# Side-chain substitutions in a minibinder against a VOC domain-containing protein

Target sequence: MSKKPLEIDLSDLKVAQLGIVVKNAEEQAKIMESIYGMPKFAIMIDKGTVTYRGKESNITLKIAMSRFNNMQIELIELVEGECIYKEFLDSGKEGLQHLSYFVEDLDTYIEAFKKAGFEVIHYGQIGKQRFAYFDTKETFGILLEFQETVKRRKKK

Starting binder sequence: MNSQFIQIRIYLWILFIDSEYAEKIFDQYAKVAQLMRASDLNKEQRKEVIEGLSELQKLVEEAANDDIDEDDYEDLMEDIDDLKKELQ

The two are predicted to dock like this:
Amino acid sequence: MSKKPLEIDLSDLKVAQLGIVVKNAEEQAKIMESIYGMPKFAIMIDKGTVTYRGKESNITLKIAMSRFNNMQIELIELVEGECIYKEFLDSGKEGLQHLSYFVEDLDTYIEAFKKAGFEVIHYGQIGKQRFAYFDTKETFGILLEFQETVKRRKKK
Amino acid sequence: MNSQFIQIRIYLWILFIDSEYAEKIFDQYAKVAQLMRASDLNKEQRKEVIEGLSELQKLVEEAANDDIDEDDYEDLMEDIDDLKKELQ
């Protein structure tokens, strides 16, 4: 399927996160700490409900988070649930799965990508953090994720 | 409780990823994360988490400067306070 040009400019955005899907986040964190001297990973269990390819799904992830080269390094281990990370693992892969951008208004990006012919294949909200993945692998070589932090107070 | 702690992680990254204090802040966050892994915290464990969160607040205060978004800073500090209250 052909895509149309995006009507929104991405060139000023900074890649905030490298998303790496692995079978064992704790083992991978130790490897990266040891070999590359990366800061100690903060490891948490994240639970949430996502919309995955049009269906609601409850997922449980083990997330290991550190920083490198002014980016977040996010290691994602799937504990339970149908999601875009399971697709990656089921294809026999471990490794870089997505790039992520932090934006002020996620809906603006969702609308721009939909207008260009992309689908939002995996999206949701955990706590105050909204996120959306677009089906960009064929056009960009990797999935792109956009995230927004929902604020406590209205913006003026 | 985990969602509040996850949100704290997000604000720390937004505000302090480029800070000279980042290593101390994220090391302290990681220490608190380890303490919170127990599924049922007893009173002594909750006290230890609260103390760890208080230390995190001190580091955040030391790292704060005029360039930091004040609304995000306030939201971060309120989220930490809310979690401490929930643990008491």
């Amino acid at each position: 399927m052909s895509k149309k040009p995006l009507e929104i400019d991405l060139s000023d955005l900074k890649v905030a996160q490298l998303g790496i899907v692995v079978k064992n986040a704790e083992e991978q964190a130790k490897i990266m700490e040891s070999i590359y001297g990366m800061p100690k990973f903060a490891i948490m269990i994240d639970k949430g409900t996502v919309t995955y390819r049009g269906k609601e799904s409850n997922i449980t992830l083990k997330i290991a988070m550190s920083r490198f080269n002014n980016m977040q390094i996010e290691l994602i281990e799937l504990v339970e649930g149908e999601c875009i990370y399971k697709e990656f693992l089921d294809s026999g892969k471990e490794g870089l799965q997505h790039l992520s951008y932090f934006v002020e208004d996620l809906d603006t990006y969702i609308e721009a990508f939909k207008k260009a012919g992309f689908e939002v294949i995996h999206y949701g909200q955990i706590g105050k953090q909204r996120f959306a993945y677009f089906d960009t692998k064929e056009t960009f070589g990797i999935l792109l994720e956009f995230q927004e932090t929902v604020k406590r107070r209205k913006k003026k | 409780m985990n969602s509040q702690f996850i949100q704290i992680r997000i604000y720390l990254w937004i505000l302090f990823i480029d800070s000279e204090y980042a290593e101390k802040i994220f090391d302290q966050y990681a220490k608190v994360a380890q303490l919170m892994r127990a599924s049922d915290l007893n009173k002594e464990q909750r006290k230890e988490v609260i103390e760890g969160l208080s230390e995190l607040q001190k580091l955040v205060e030391e790292a704060a400067n005029d360039d930091i978004d004040e609304d995000d800073y306030e939201d971060l500090m309120e989220d930490i306070d809310d979690l401490k209250k929930e643990l008491q």

The target was a VOC domain-containing protein from a Candidatus Lokiarchaeota archaeon, and the binder was an 88-residue helical miniprotein. The target site lay across strands bearing nonpolar residues such as Ala42, Ile43, Met44, Met65, Phe102 and Ile126, interspersed with polar Arg67, Gln72 and Gln129. Its loops were rich in basic residues, including Lys40, Lys128, Lys151, Arg152, Arg153 and Lys155.

All structures and changes in binding were predicted by computer rather than measured in the laboratory. Each mutant was made from, and compared with, the best design so far, called the current lead.

## E23I

With E23I, the predicted association of binder and target seemed to hold. The substitution replaced an acidic side chain in binder helix 2 with a branched hydrocarbon. Neither the starting design nor the mutant could be placed reliably on the target, so no contacts could be compared. The starting design remained the current lead.

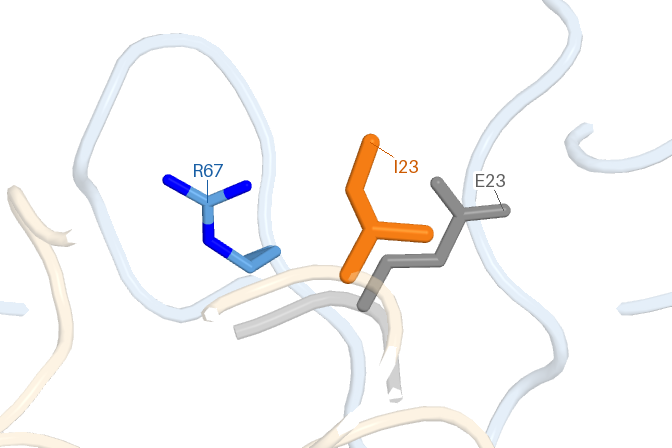
E23I near target Arg67, with the old side chain in gray, the new one in orange and the target in blue. In every panel, a dashed line is a polar contact in that particular model; the text follows the consensus of the predictions, so the two can differ.

## D72E

In short, D72E was predicted to bind less well. It preserved the negative charge in binder helix 4 and lengthened the side chain by a methylene group. With no dependable binding geometry for either version, the loss had no structural explanation. Asp72 was retained.

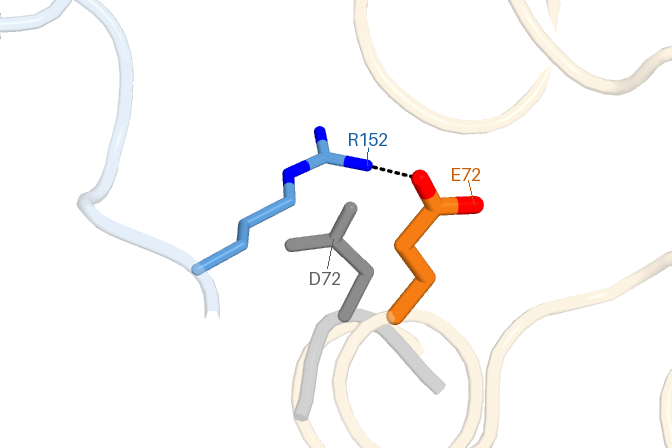
D72E near target Arg152, with the old binder superimposed on the new pose.

## Q7K+E23R

For Q7K+E23R, the prediction was reduced binding. Both substitutions, in helices 1 and 2, made the binder more positive, which may have been unwelcome near a basic site. The binder's placement was still uncertain, however, and neither change was tested alone. The pair was discarded.

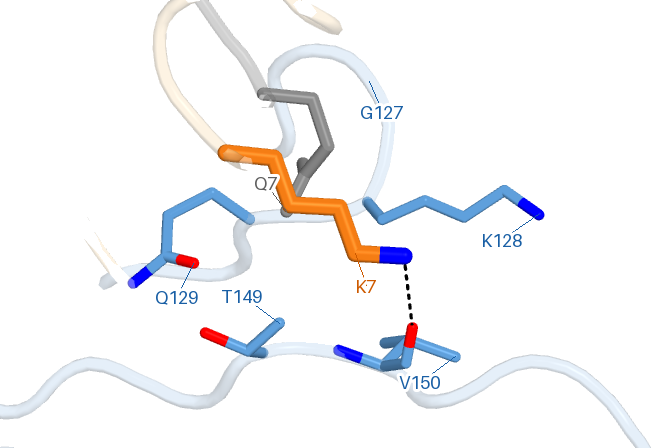
Q7K with target Gly127, Lys128, Gln129, Thr149 and Val150.

## E78A

The computed effect of E78A on binding was neutral. Removing this carboxylate from binder helix 4 left the complex as poorly defined as before, so the result said little about what the position could contribute to an established interface. Glu78 stayed.

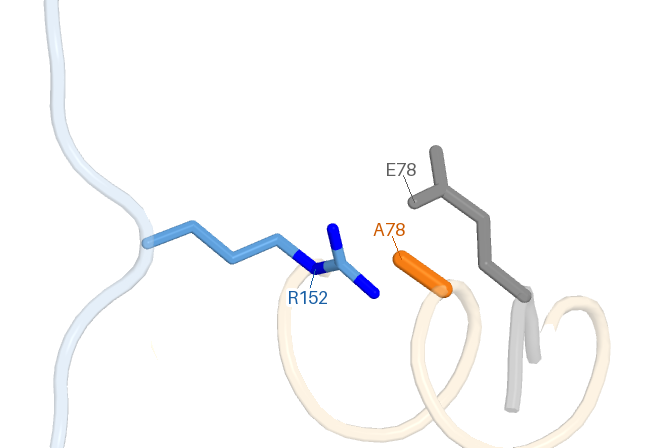
E78A beside target Arg152.

## R37L+E74L

Modeling of R37L+E74L signaled a possible gain in affinity, and the binder now took up a defined position. Its Leu37, in helix 2, rested against target Ile43 and Met44, while Leu74, in helix 4, lay against target Arg153.

Leucine plausibly suited the nonpolar Ile43 and Met44 better than arginine, whose charge is costly to remove from water. It can also pack along the hydrocarbon stem of an arginine, so either substitution might have been responsible. The double mutant became the current lead.

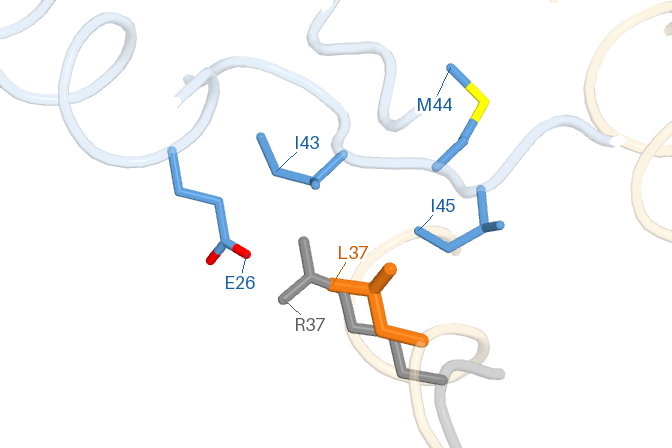
R37L with target Glu26, Ile43, Met44 and Ile45.

## R9F

When R9F was modeled, the complex was greatly stabilized. In binder helix 1, Arg9 had leaned on target Met65; Phe9 kept that contact and also reached Gln72. Elsewhere, binder Ile6 came to lie against target Met44, and binder Glu78 against target Arg152.

Aromatic rings pack favorably with methionine, and exchanging a charge for a ring here probably let the surrounding surfaces fit more closely. R9F was carried forward.

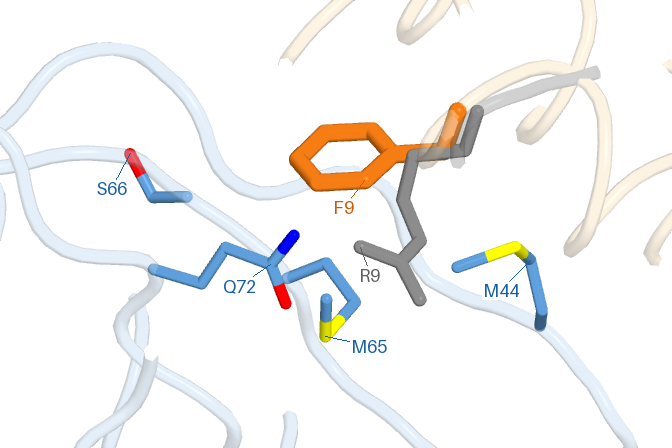
R9F with target Met44, Met65, Ser66 and Gln72.

## F26E

With F26E, the modeled association seemed to deteriorate. Phe26, in binder helix 2, had lain against target Arg67, and glutamate maintained the contact while adding a salt bridge. Binder Ile17 shifted from target Arg67 to Asn70, and binder Ile6 and Ile14 picked up target Ile126 and Phe102, respectively.

New contacts thus did not guarantee a better design. An aromatic face can partner arginine well, and the salt bridge may not have repaid the cost of stripping water from the carboxylate. Phe26 was kept.

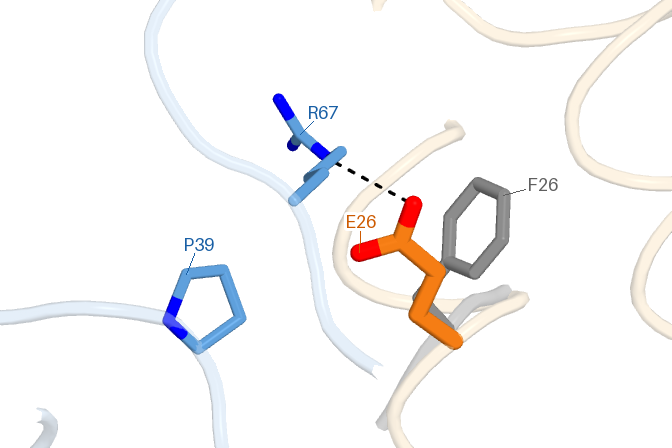
F26E with target Pro39 and Arg67.

## I10F

The verdict on I10F was likely better binding, as computed. Ile10, in binder helix 1, had contacted target Phe102 and Gln129, and the larger Phe10 extended to Gln72 as well. Binder Ile6 also met target Ile126, and binder Gln7 formed a hydrogen bond to the backbone of target Lys128. The ring presumably covered this part of the strand surface more fully. I10F joined the current lead.

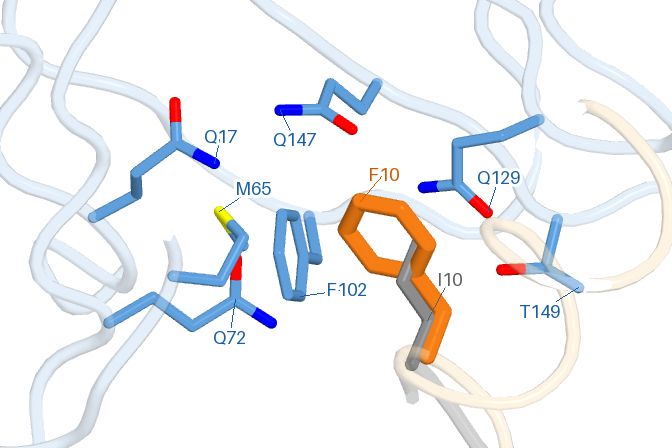
I10F among target residues including Met65, Gln72, Phe102 and Gln129.

## A30R

A30R was examined next, and the prediction was essentially unchanged binding. Ala30, in binder helix 2, had touched target Ala42, whereas arginine also stretched to Lys40 and Phe41. Meanwhile, binder Ala33 lost contact with target Ala42, and binder Gln7 lost its hydrogen bonds to the backbone of target Lys128 and Gln129. Gains and losses may have canceled, and the substitution was not adopted.

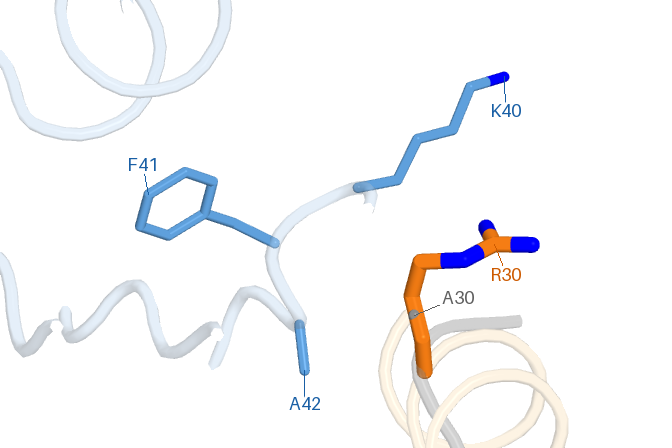
A30R with target Lys40, Phe41 and Ala42.

## E78Q

The effect of E78Q on predicted binding was neutral. Glu78, in binder helix 4, had formed salt bridges with target Arg152 and Arg153. Glutamine gave these up but still lay against Arg152. Ion pairs on loops compete with water, and these particular ones apparently contributed little. The current lead kept Glu78.

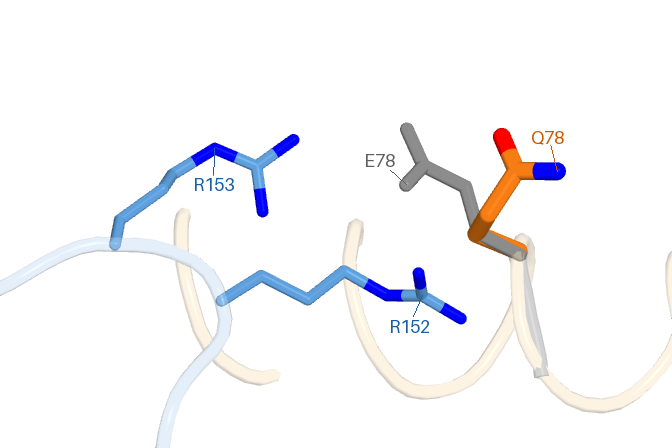
E78Q with target Arg152 and Arg153.

## Y29N

For Y29N, the calculation signaled a large loss of affinity. Tyr29, in binder helix 2, had covered target Ala42 and Met44, whereas the short, polar asparagine only grazed Ala42. Binder Phe5 lost target Met44, binder Ser3 lost target Ile126, and the hydrogen bond from binder Gln7 to the target Lys128 backbone disappeared.

Binder Phe9 now met target Ala42 and Met44, and binder Gln7 met target Gly127, evidently without compensating. Removing the ring seemed to disturb the seating of helix 1 as well as the local packing. The mutant was rejected.

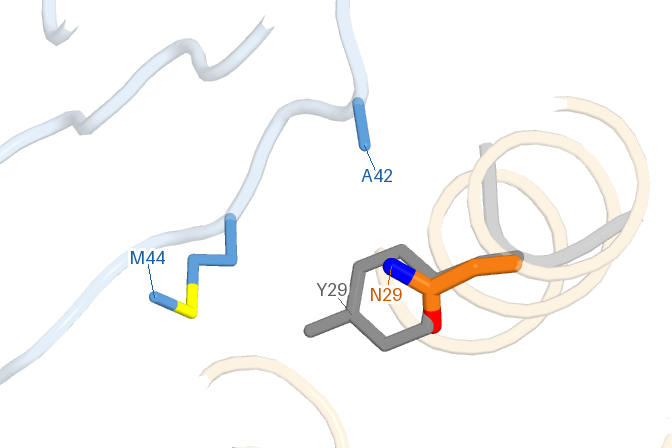
Y29N with target Ala42 and Met44.

## S3Y

When S3Y was modeled, the stability of the complex was essentially unaffected. Near the start of binder helix 1, Ser3 had touched target Ile126, and tyrosine added Gly127. However, binder Gln7 lost its hydrogen bond to the target Gln129 backbone, and binder Phe10 parted from target Gln72. The extra bulk appeared merely to trade contacts, so Ser3 remained.

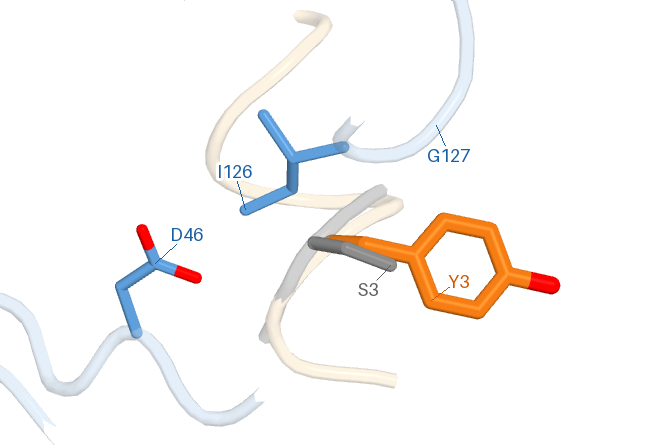
S3Y with target Asp46, Ile126 and Gly127.

## F5L+Y29H

With F5L+Y29H, the computed association seemed to hold. Leu5, in binder helix 1, contacted target Met44 as Phe5 had, and His29 kept Met44 while releasing Ala42. Binder Leu37 lost target Met44, but binder Asn2, Phe9 and Phe10 gained target Ile45, Ser66 and Met65, respectively.

The contrast with Y29N suggested that a ring able to reach Met44 mattered more than tyrosine itself, although the accompanying F5L prevented a clean comparison. Neither substitution was carried forward.

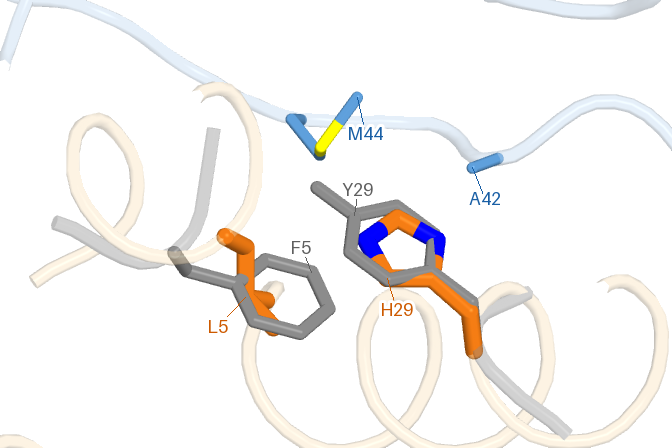
F5L+Y29H with target Ala42 and Met44.

## L37W

In brief, L37W was expected to bind less well. Leu37, in binder helix 2, had fitted against target Ile43 and Met44. Tryptophan retained Ile43 but exchanged Met44 for Lys62. The indole was perhaps too bulky to sit where leucine had, so a larger nonpolar surface brought no benefit. Leu37 was retained.

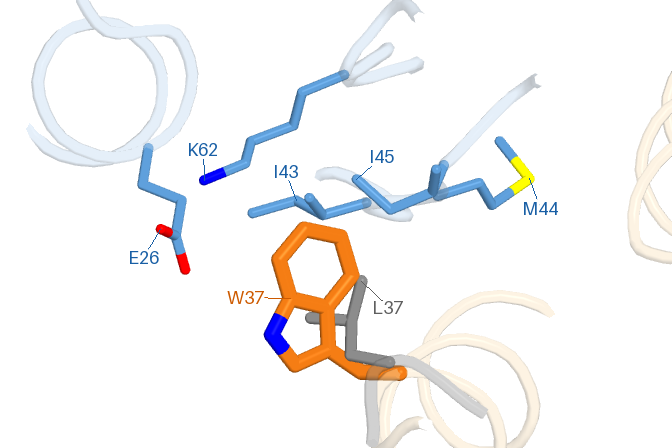
L37W with target Glu26, Ile43, Met44, Ile45 and Lys62.

## Q7H+L74V

For Q7H+L74V, the prediction was no appreciable change in binding. His7, in binder helix 1, still lay against target Lys128 but lacked the hydrogen bonds that glutamine had made to the backbone of Lys128 and Gln129. Val74, in helix 4, scarcely reached target Arg153, against which leucine had rested. Binder Phe10 gained target Met65. Either the lost interactions were minor or the new packing offset them, and the current lead stood.

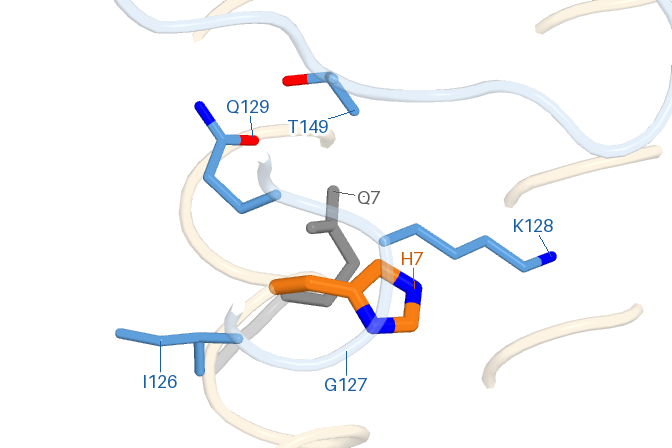
Q7H with target Ile126, Gly127, Lys128, Gln129 and Thr149.

## I17A+K31N

The predicted effect of I17A+K31N on binding was favorable. Ile17, in a binder loop, had pressed against target Arg67, which alanine only brushed. In helix 2, Lys31 had made no persistent contact, whereas Asn31 formed a hydrogen bond with target Lys40. Binder Ile14 gained target Thr149, while binder Gln7 lost its hydrogen bonds to the target backbone.

Asparagine may have relieved repulsion between the lysines, and alanine may have eased crowding near Arg67, but their contributions could not be separated. Both were kept.

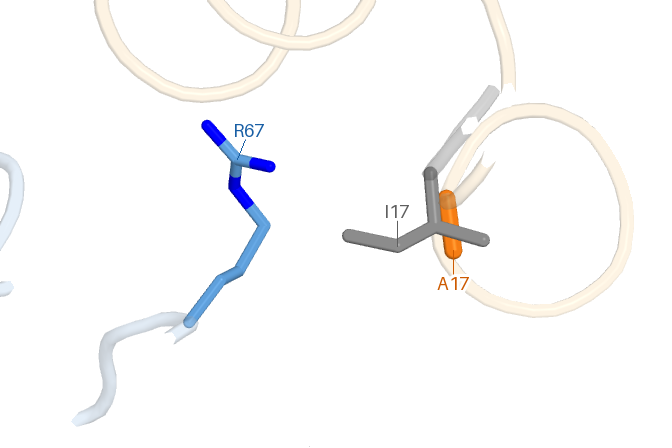
I17A beside target Arg67.

## The final design and the target's preferences

The best design combined R9F+I10F+I17A+K31N+R37L+E74L. It was predicted to bind far better than the starting design, through a confidently modeled interface.

Final binder sequence: MNSQFIQIFFYLWILFADSEYAEKIFDQYANVAQLMLASDLNKEQRKEVIEGLSELQKLVEEAANDDIDEDDYLDLMEDIDDLKKELQ

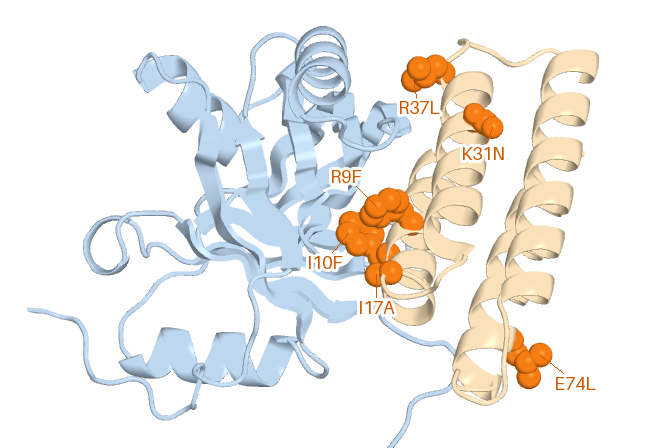
The final complex, with the target in pale blue, the binder in pale orange and the side chains that differ from the start as orange spheres.

The predictions favored an aromatic face on binder helix 1, laid across the target strands. Phe9 and Phe10 covered target Met65 and Gln72, with Phe10 also reaching Phe102 and Gln129, and each was supported by a single substitution. Binder Trp13 and Ile6 extended this surface, although neither was varied.

On helix 2, the predictions favored side chains fitted to target Ala42, Ile43 and Met44: a ring at position 29 and a medium-sized nonpolar residue at 37. They also preferred phenylalanine at 26 against target Arg67. Neutral, polar Asn31 beside target Lys40 was favored in combination with a small residue at 17.

In and just before helix 4, binder Asp69, Asp72, Asp75, Glu78, Asp79 and Asp82 formed salt bridges with the basic loops of the target. An acidic surface therefore appeared suitable, although the charge at 78 alone was dispensable. Binder positions 3 and 30 tolerated the substitutions tried, as did 5, 7 and 74 within double mutants.

The changes to avoid, according to the predictions, were a short polar side chain at 29, a carboxylate at 26 and a bulky indole at 37. D72E and Q7K+E23R also fared poorly, but only the starting design was tested with them. Overall, the predictions favored well-fitted aromatic and nonpolar side chains over the target's strands, bordered by acidic and neutral polar groups facing its basic loops.